Q: The target is a pyridoxamine 5'-phosphate oxidase N-terminal domain-containing protein.

Target sequence: MSPGPMGDTGTNWSAFEAADPGLAAVVRERFGTYVHHALATLRADGSPRLSGIEADFRGGELWLGMMANSLKARDVRRDPRFSLLANPGEGTDMGGGDVRVSGRAVEIVDAEKVVWYVGESGAPVPLHLFRAELTEVVRTRVEGEEIVFQVWTPGHRTRVLRRGNDDSPPREDGVEGSADGS

Starting minibinder sequence: MEIVEYLKKRLRGSPPEDAALFLILLKWELNDASLWGLSEEERERIFARFWEAYLEVIRRSER

Here is the predicted structure of the unmutated complex.
Amino acid sequence: MSPGPMGDTGTNWSAFEAADPGLAAVVRERFGTYVHHALATLRADGSPRLSGIEADFRGGELWLGMMANSLKARDVRRDPRFSLLANPGEGTDMGGGDVRVSGRAVEIVDAEKVVWYVGESGAPVPLHLFRAELTEVVRTRVEGEEIVFQVWTPGHRTRVLRRGNDDSPPREDGVEGSADGS
Amino acid sequence: MEIVEYLKKRLRGSPPEDAALFLILLKWELNDASLWGLSEEERERIFARFWEAYLEVIRRSER
Repeated sequence: MSPGPMGDTGTNWSAFEAADPGLAAVVRERFGTYVHHALATLRADGSPRLSGIEADFRGGELWLGMMANSLKARDVRRDPRFSLLANPGEGTDMGGGDVRVSGRAVEIVDAEKVVWYVGESGAPVPLHLFRAELTEVVRTRVEGEEIVFQVWTPGHRTRVLRRGNDDSPPREDGVEGSADGS
Repeated sequence: MEIVEYLKKRLRGSPPEDAALFLILLKWELNDASLWGLSEEERERIFARFWEAYLEVIRRSER
């Protein structure tokens, strides 16, 4: 069940960080610049909910602490899918770009782990605690006249896609033949 | 620490952009609170408890 000393836990934060340390550093920096971020979860009827959340990188995991019985906690208990957008700040703060992380929120019910987390983080109680299992990480930035996307998914190299200010399809870096344009 | 006191402390320590996002998302979440049985008046009272802290953040940032 738990990984051994040398294993990882699949698609968790540390597995992503090992796969793309450069992108992971940018993601940490963007989430570390501000405290409050936007979380998207799914209501019972499948419609989206936006709420505020703090994201915490600790012990190789990305932790999502939610007030017990909050609407967001009920959402992810029913359907664990989420998307998390790091607070973009002012529009001119595009140096590191916008980052978002998508995945599944896996609830931690082990009392010892929750006590550890509250003690280390100072999180308010009562708390429902989740760790993120990542399915996608996206960084969006502007380079010159292009919008550049870095897209990571588990098991794949990070893709770099570029879109100009016209209606041409995005181009992917390192793909032979993409220089033909659209 | 109690959740409201915790959040007000975090809000007061935040730069304006952080505090603004928190309030926007709190307002959206409270507008959805009809699923919790809260009245409009109760939702307004909850929001107002954070508004003073937000104005303090804004005032500090405009020097």

A: All structures and outcomes here are model predictions, untested by experiment.

Q: How is binding affected by glutamate in place of Leu35 and valine in place of Trp36, in the binder's second helix?

A: Very positively, by prediction, and this mutant becomes the baseline for further edits. Leu35 has no lasting contact, whereas Glu35 forms a salt bridge with target Arg49. Val36 keeps tryptophan's contact with target Leu71 and adds Arg74, while binder Asp18 gains a hydrogen bond to target Asn87. An acid plausibly suits this basic patch, though either edit could be responsible.

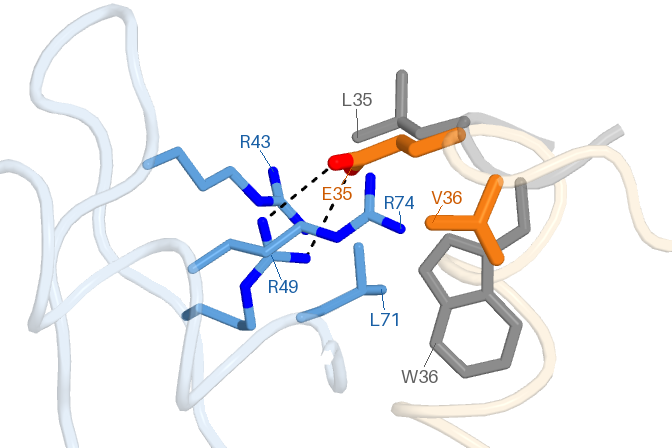
Glu35 and Val36 with target Arg43, Arg49, Leu71 and Arg74, with old side chains gray, new ones orange and target residues blue. Throughout, dashed lines are the polar contacts of just the one model drawn; some don't hold up in repeat predictions, and the text doesn't count them.

Q: The next mutant has proline in place of Ile3 and methionine in place of Leu11 in the first helix, plus phenylalanine in place of Leu21 and tyrosine in place of Phe22 in the second. Is it expected to keep, gain or lose binding?

A: It is likely to gain binding, and all four edits enter the baseline. Leu21 touches target His37 and Asn87; the broader Phe21 ring also reaches His36, Ala38 and Pro88. Tyr22 keeps target His36 and adds Gly52. Pro3 retains target Met67 but loses Pro124, and Met11, like leucine, only grazes target His36. Fuller aromatic packing may explain the gain.

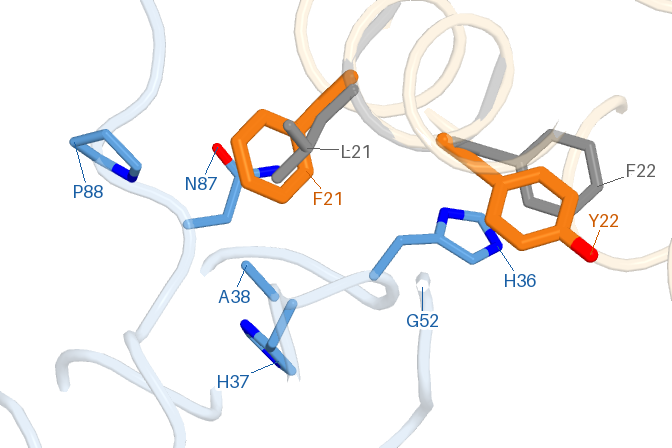
Phe21 and Tyr22 with target His36, His37, Ala38, Gly52, Asn87 and Pro88.

Q: Would aspartate in place of Pro3 and methionine in place of Leu7 be worth keeping?

A: No, predicted binding declines, so the baseline stands. Asp3 still meets target Met67, but a charge probably suits that nonpolar side chain poorly. Met7 also loses leucine's faint contact with target Glu54 and Met67.

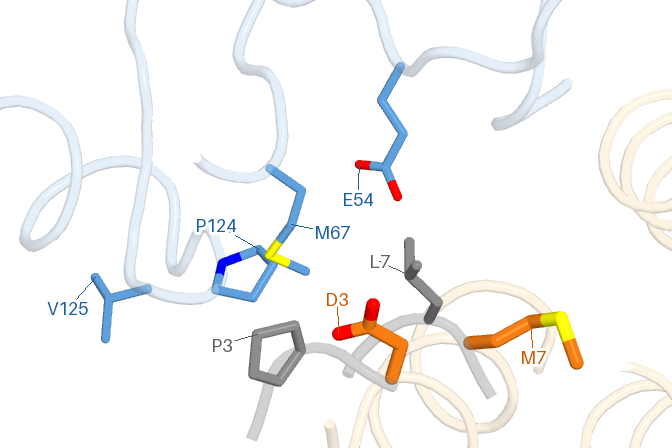
Asp3 and Met7 with target Glu54, Met67, Pro124 and Val125.

Q: How is binding affected by tyrosine in place of Phe21 and glutamine in place of Val36?

A: Very negatively, in the prediction. The mutant has no reliable placement on the target, so only the old contacts offer clues. An added hydroxyl may fit badly where Phe21 nestles against target His37, Asn87 and Pro88, and polar glutamine may suit target Leu71 less than valine does.

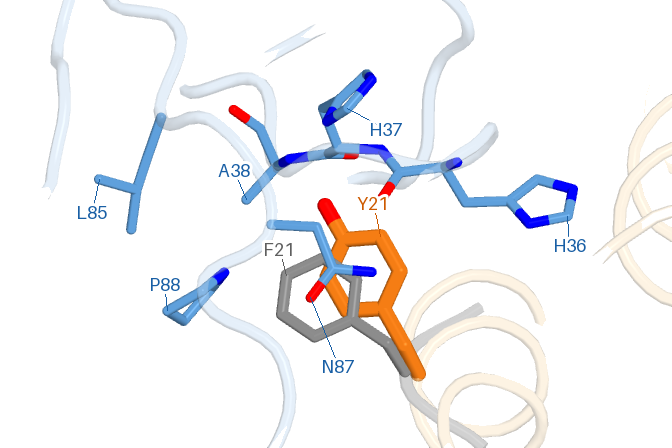
Tyr21, overlaid on the baseline pose, with target His36, His37, Ala38, Leu85, Asn87 and Pro88.

Q: With phenylalanine in place of Pro3 and glutamine in place of Glu29, should binding hold, rise or fall?

A: It is likely to fall sharply, and no dependable complex emerges. In the baseline, Glu29 on the second helix rests against target Ser51 and pairs with Lys72. Glutamine has a similar shape but lacks the charge for that salt bridge. A bulky ring beside target Met67 could also contribute.

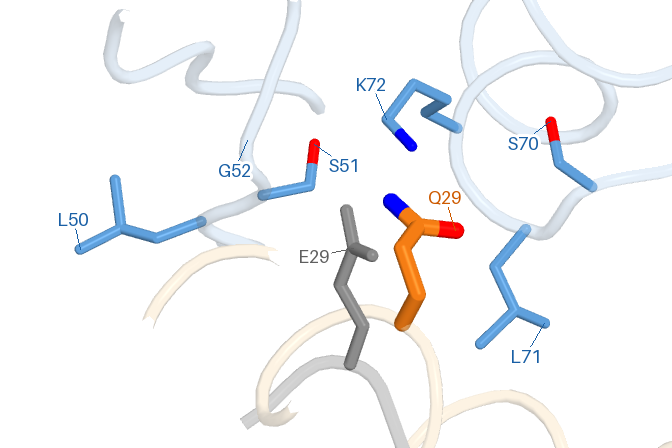
Gln29, overlaid on the baseline pose, with target residues including Ser51, Ser70 and Lys72.

Q: Would valine in place of Pro3 and methionine in place of Asp32 be worth adopting?

A: No, predicted binding declines steeply, and the binder's position becomes uncertain. Asp32, on the second helix, forms salt bridges with target Arg43 and Arg49, which neutral methionine cannot replace. That seems a likelier cause than valine beside target Met67, although the edits are not separated.

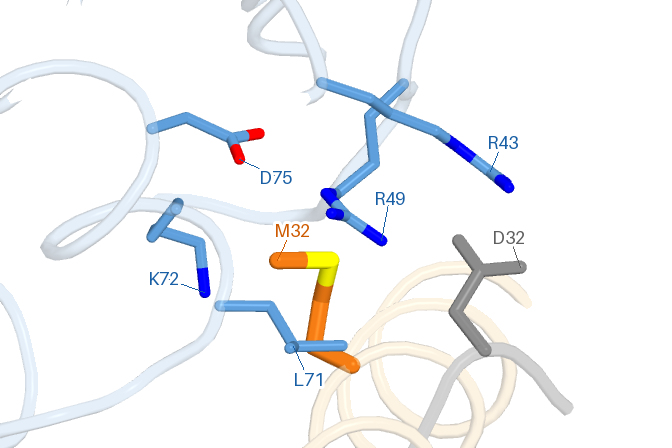
Met32, overlaid on the baseline pose, with target residues including Arg43, Arg49 and Lys72.

Q: How does binding respond to phenylalanine in place of Glu29 and threonine in place of Glu35?

A: Very negatively, according to the model, which finds no convincing arrangement. In the baseline, Glu29 pairs with target Lys72, and Glu35 with both Arg43 and Arg49. Removing both acids presumably leaves this positive surface poorly matched.

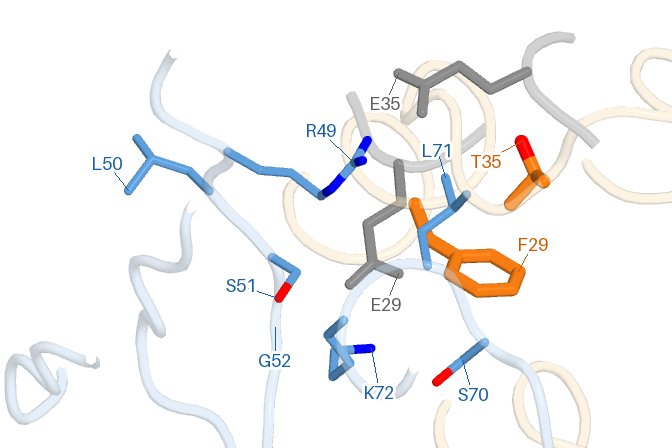
Phe29 and Thr35, overlaid on the baseline pose, with target residues including Arg49, Ser51 and Lys72.

Q: Take tyrosine in place of Pro3, valine in place of Asp18, asparagine in place of Glu29 and leucine in place of Glu35. Is this mutant expected to keep, gain or lose binding?

A: It is likely to lose a great deal, and its contacts cannot be trusted. Asp18, early in the second helix, hydrogen-bonds to the backbone of target Val35 and His36, and also to His36 itself and Asn87. Valine's side chain cannot do that. The charges of binder Glu29 and Glu35 vanish too, so no single edit can be blamed.

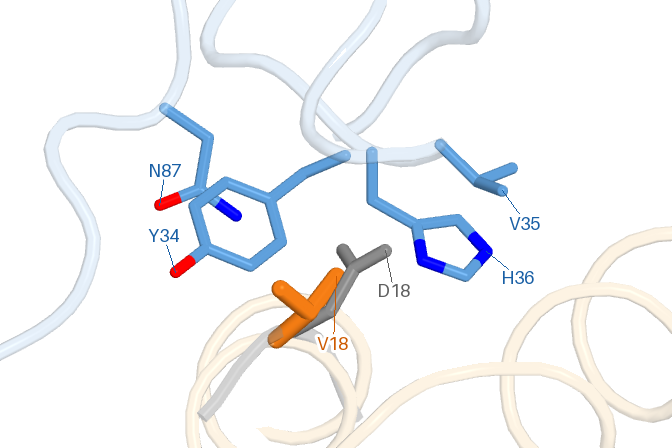
Val18, overlaid on the baseline pose, with target Tyr34, Val35, His36 and Asn87.

Q: Are serine in place of Tyr22 and asparagine in place of Leu25, midway along the second helix, worth keeping?

A: No, computed binding drops greatly. Ser22 keeps target His36 but loses Gly52, while Asn25 keeps target Ser51 and Gly52 but loses Ala38. Binder Asp18 also loses its hydrogen bond to target Asn87, and binder Arg10 its packing against target Glu54. Small or polar replacements probably cover this central surface less well.

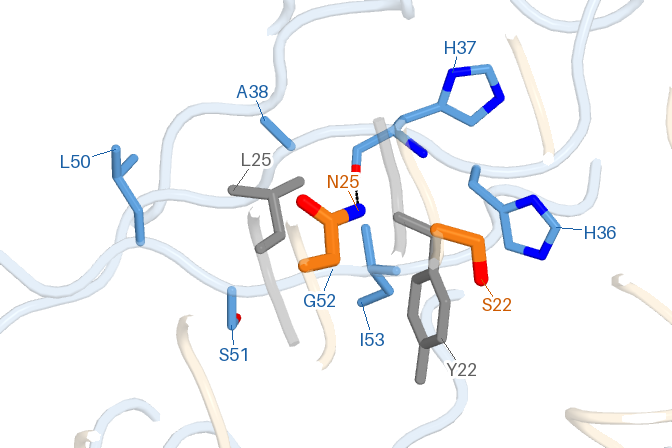
Ser22 and Asn25 with target residues including His36, Ala38, Ser51 and Gly52.

Q: How is binding affected by serine in place of Arg10 and tryptophan in place of Tyr22?

A: Negatively, as modelled. Arg10, on the first helix, lies against target Val35 and forms a salt bridge with Glu54. Serine trades these for hydrogen bonds to target His36 and Glu54. Trp22 keeps target His36 but misses Gly52, and binder Val36 slips off target Leu71. The new bonds apparently fail to offset the losses.

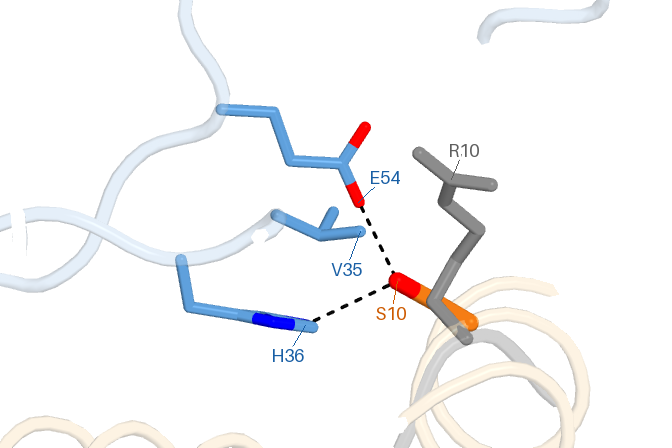
Ser10 with target Val35, His36 and Glu54.

Q: Should a mutant with lysine in place of Arg10 and leucine in place of Tyr22 keep, gain or lose binding?

A: It is likely to lose binding. Lys10 preserves the salt bridge with target Glu54 but leans on His36 instead of Val35. Leu22 touches target His36 without Gly52, while binder Tyr6 picks up target Ala123. Keeping the charge seems insufficient, so the shape of arginine, tyrosine or both may matter.

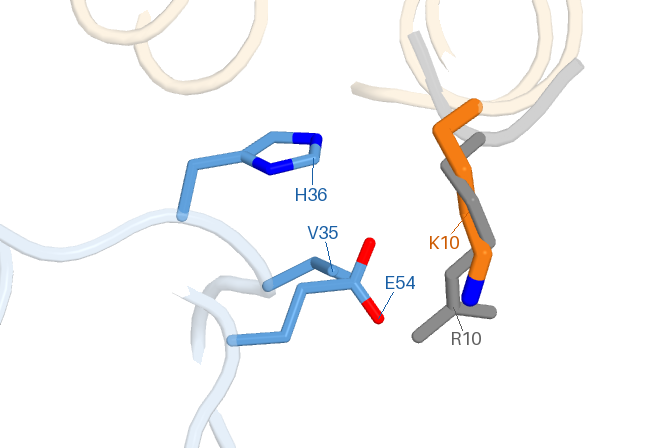
Lys10 with target Val35, His36 and Glu54.

Q: If phenylalanine in place of Leu25 and leucine in place of Glu29 were adopted, would they be worth keeping?

A: No, predicted binding falls heavily, with no settled bound structure. Leu25 sits against target Ala38, Ser51 and Gly52, close to the backbone, where a rigid ring may not fit. Leu29 also cannot form the salt bridge with target Lys72.

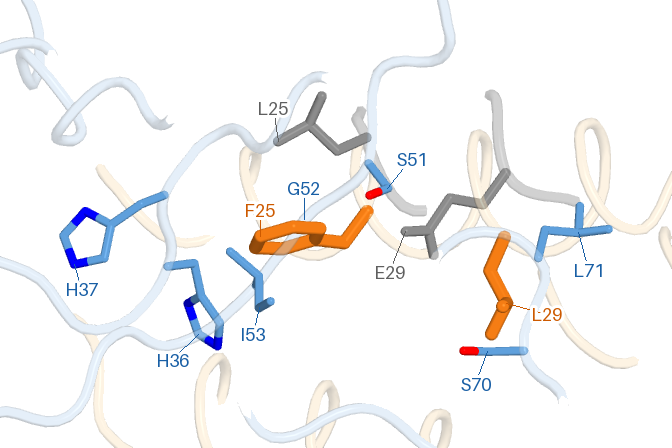
Phe25 and Leu29, overlaid on the baseline pose, with target residues including His37, Ser51, Gly52 and Leu71.

Q: How do phenylalanine in place of Tyr6 and methionine in place of Leu7, in the first helix, affect binding?

A: Negatively, by prediction. Tyr6 hydrogen-bonds to target Glu54 and rests against it and Pro124. Without the hydroxyl, Phe6 keeps only target Pro124. The lost bond is a plausible cause, but Met7, which merely brushes the target, also appears in an earlier unfavorable mutant and may contribute.

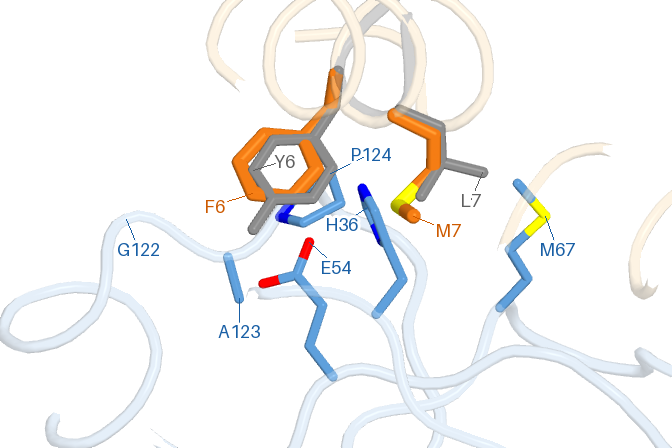
Phe6 and Met7 with target residues including His36, Glu54, Met67 and Pro124.

Q: With methionine in place of Leu38 and arginine in place of Trp51, is the binder expected to keep, gain or lose binding?

A: It is likely to gain binding, and both edits join the baseline. Binder position 38 lies in a loop and position 51 in the third helix. Neither touches the target consistently before or after, so the contacts don't explain the gain.

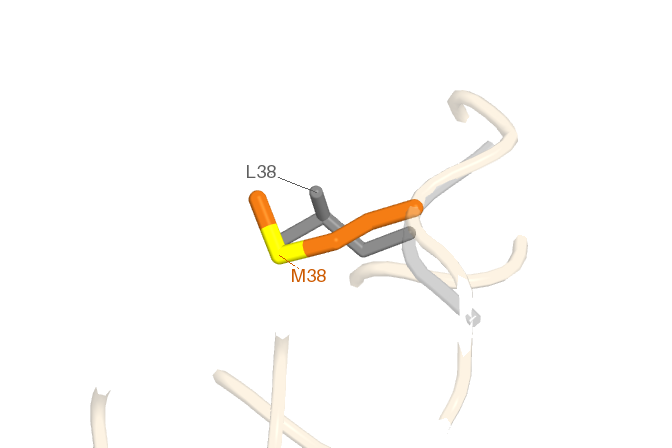
Met38, with no target residue near enough to draw.

Q: Would glycine in place of Ser14 and lysine in place of Glu40 be worth adopting?

A: No, modelled binding declines. Ser14, in a loop, lightly touches target Val35 and His36, and glycine loses that contact. Position 40, in the binder's third helix, has no regular partner on the target either way. Glycine might loosen the loop, but the contacts explain little.

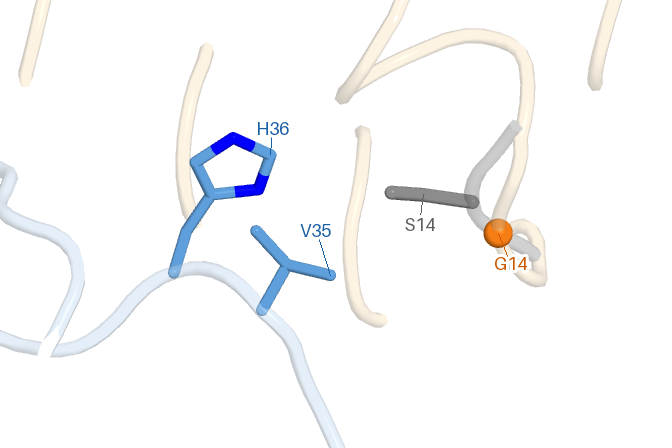
Gly14 with target Val35 and His36.

Q: How is binding affected by alanine in place of Ser61 and glutamine in place of Arg63?

A: It isn't, really, in the prediction, and the baseline stays. Both sit at the binder's C-terminal end, where neither the old nor the new side chains engage the target.

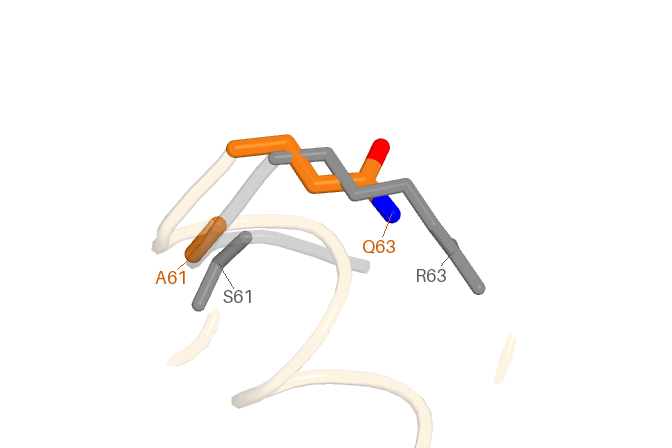
Ala61 and Gln63, with no target residue near enough to draw.

Q: Which design comes out best overall?

A: The one carrying Pro3, Met11, Phe21, Tyr22, Glu35, Val36, Met38 and Arg51. It is predicted to bind far better than the starting design, with a confidently modelled interface.

Its sequence: MEPVEYLKKRMRGSPPEDAAFYLILLKWELNDASEVGMSEEERERIFARFREAYLEVIRRSER

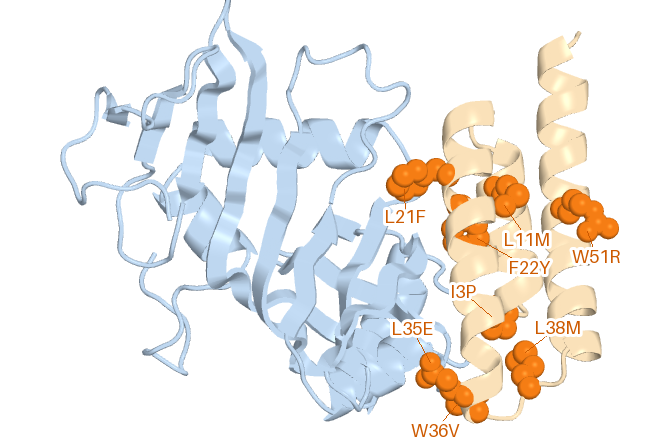
The whole final complex, with the target pale blue, the binder pale orange and side chains that differ from the start as orange spheres.

Q: What does this target want from a binder?

A: The predictions favor an interface carried mainly by the binder's second helix. At one end, Asp18 supplies hydrogen bonds around target Val35, His36 and Asn87. In the middle, aromatic Phe21 and Tyr22 and aliphatic Leu25 cover target His36 to Ala38, Ser51, Gly52 and Pro88. Further along, acids at 29, 32 and 35 meet target Lys72, Arg43 and Arg49, and compact Val36 lies against target Leu71 and Arg74.

On the first helix, they favor Tyr6 and Arg10 as hydrogen-bonding and charged partners for target Glu54, with nonpolar Pro3 against target Met67 and, in the final complex, Pro124 to Pro126.

They disfavor mutants that neutralize those acids, shrink the central side chains or make them small and polar, replace Tyr22, or alter the partners of target Glu54. Because every mutant combines edits, these preferences for individual positions remain inferences.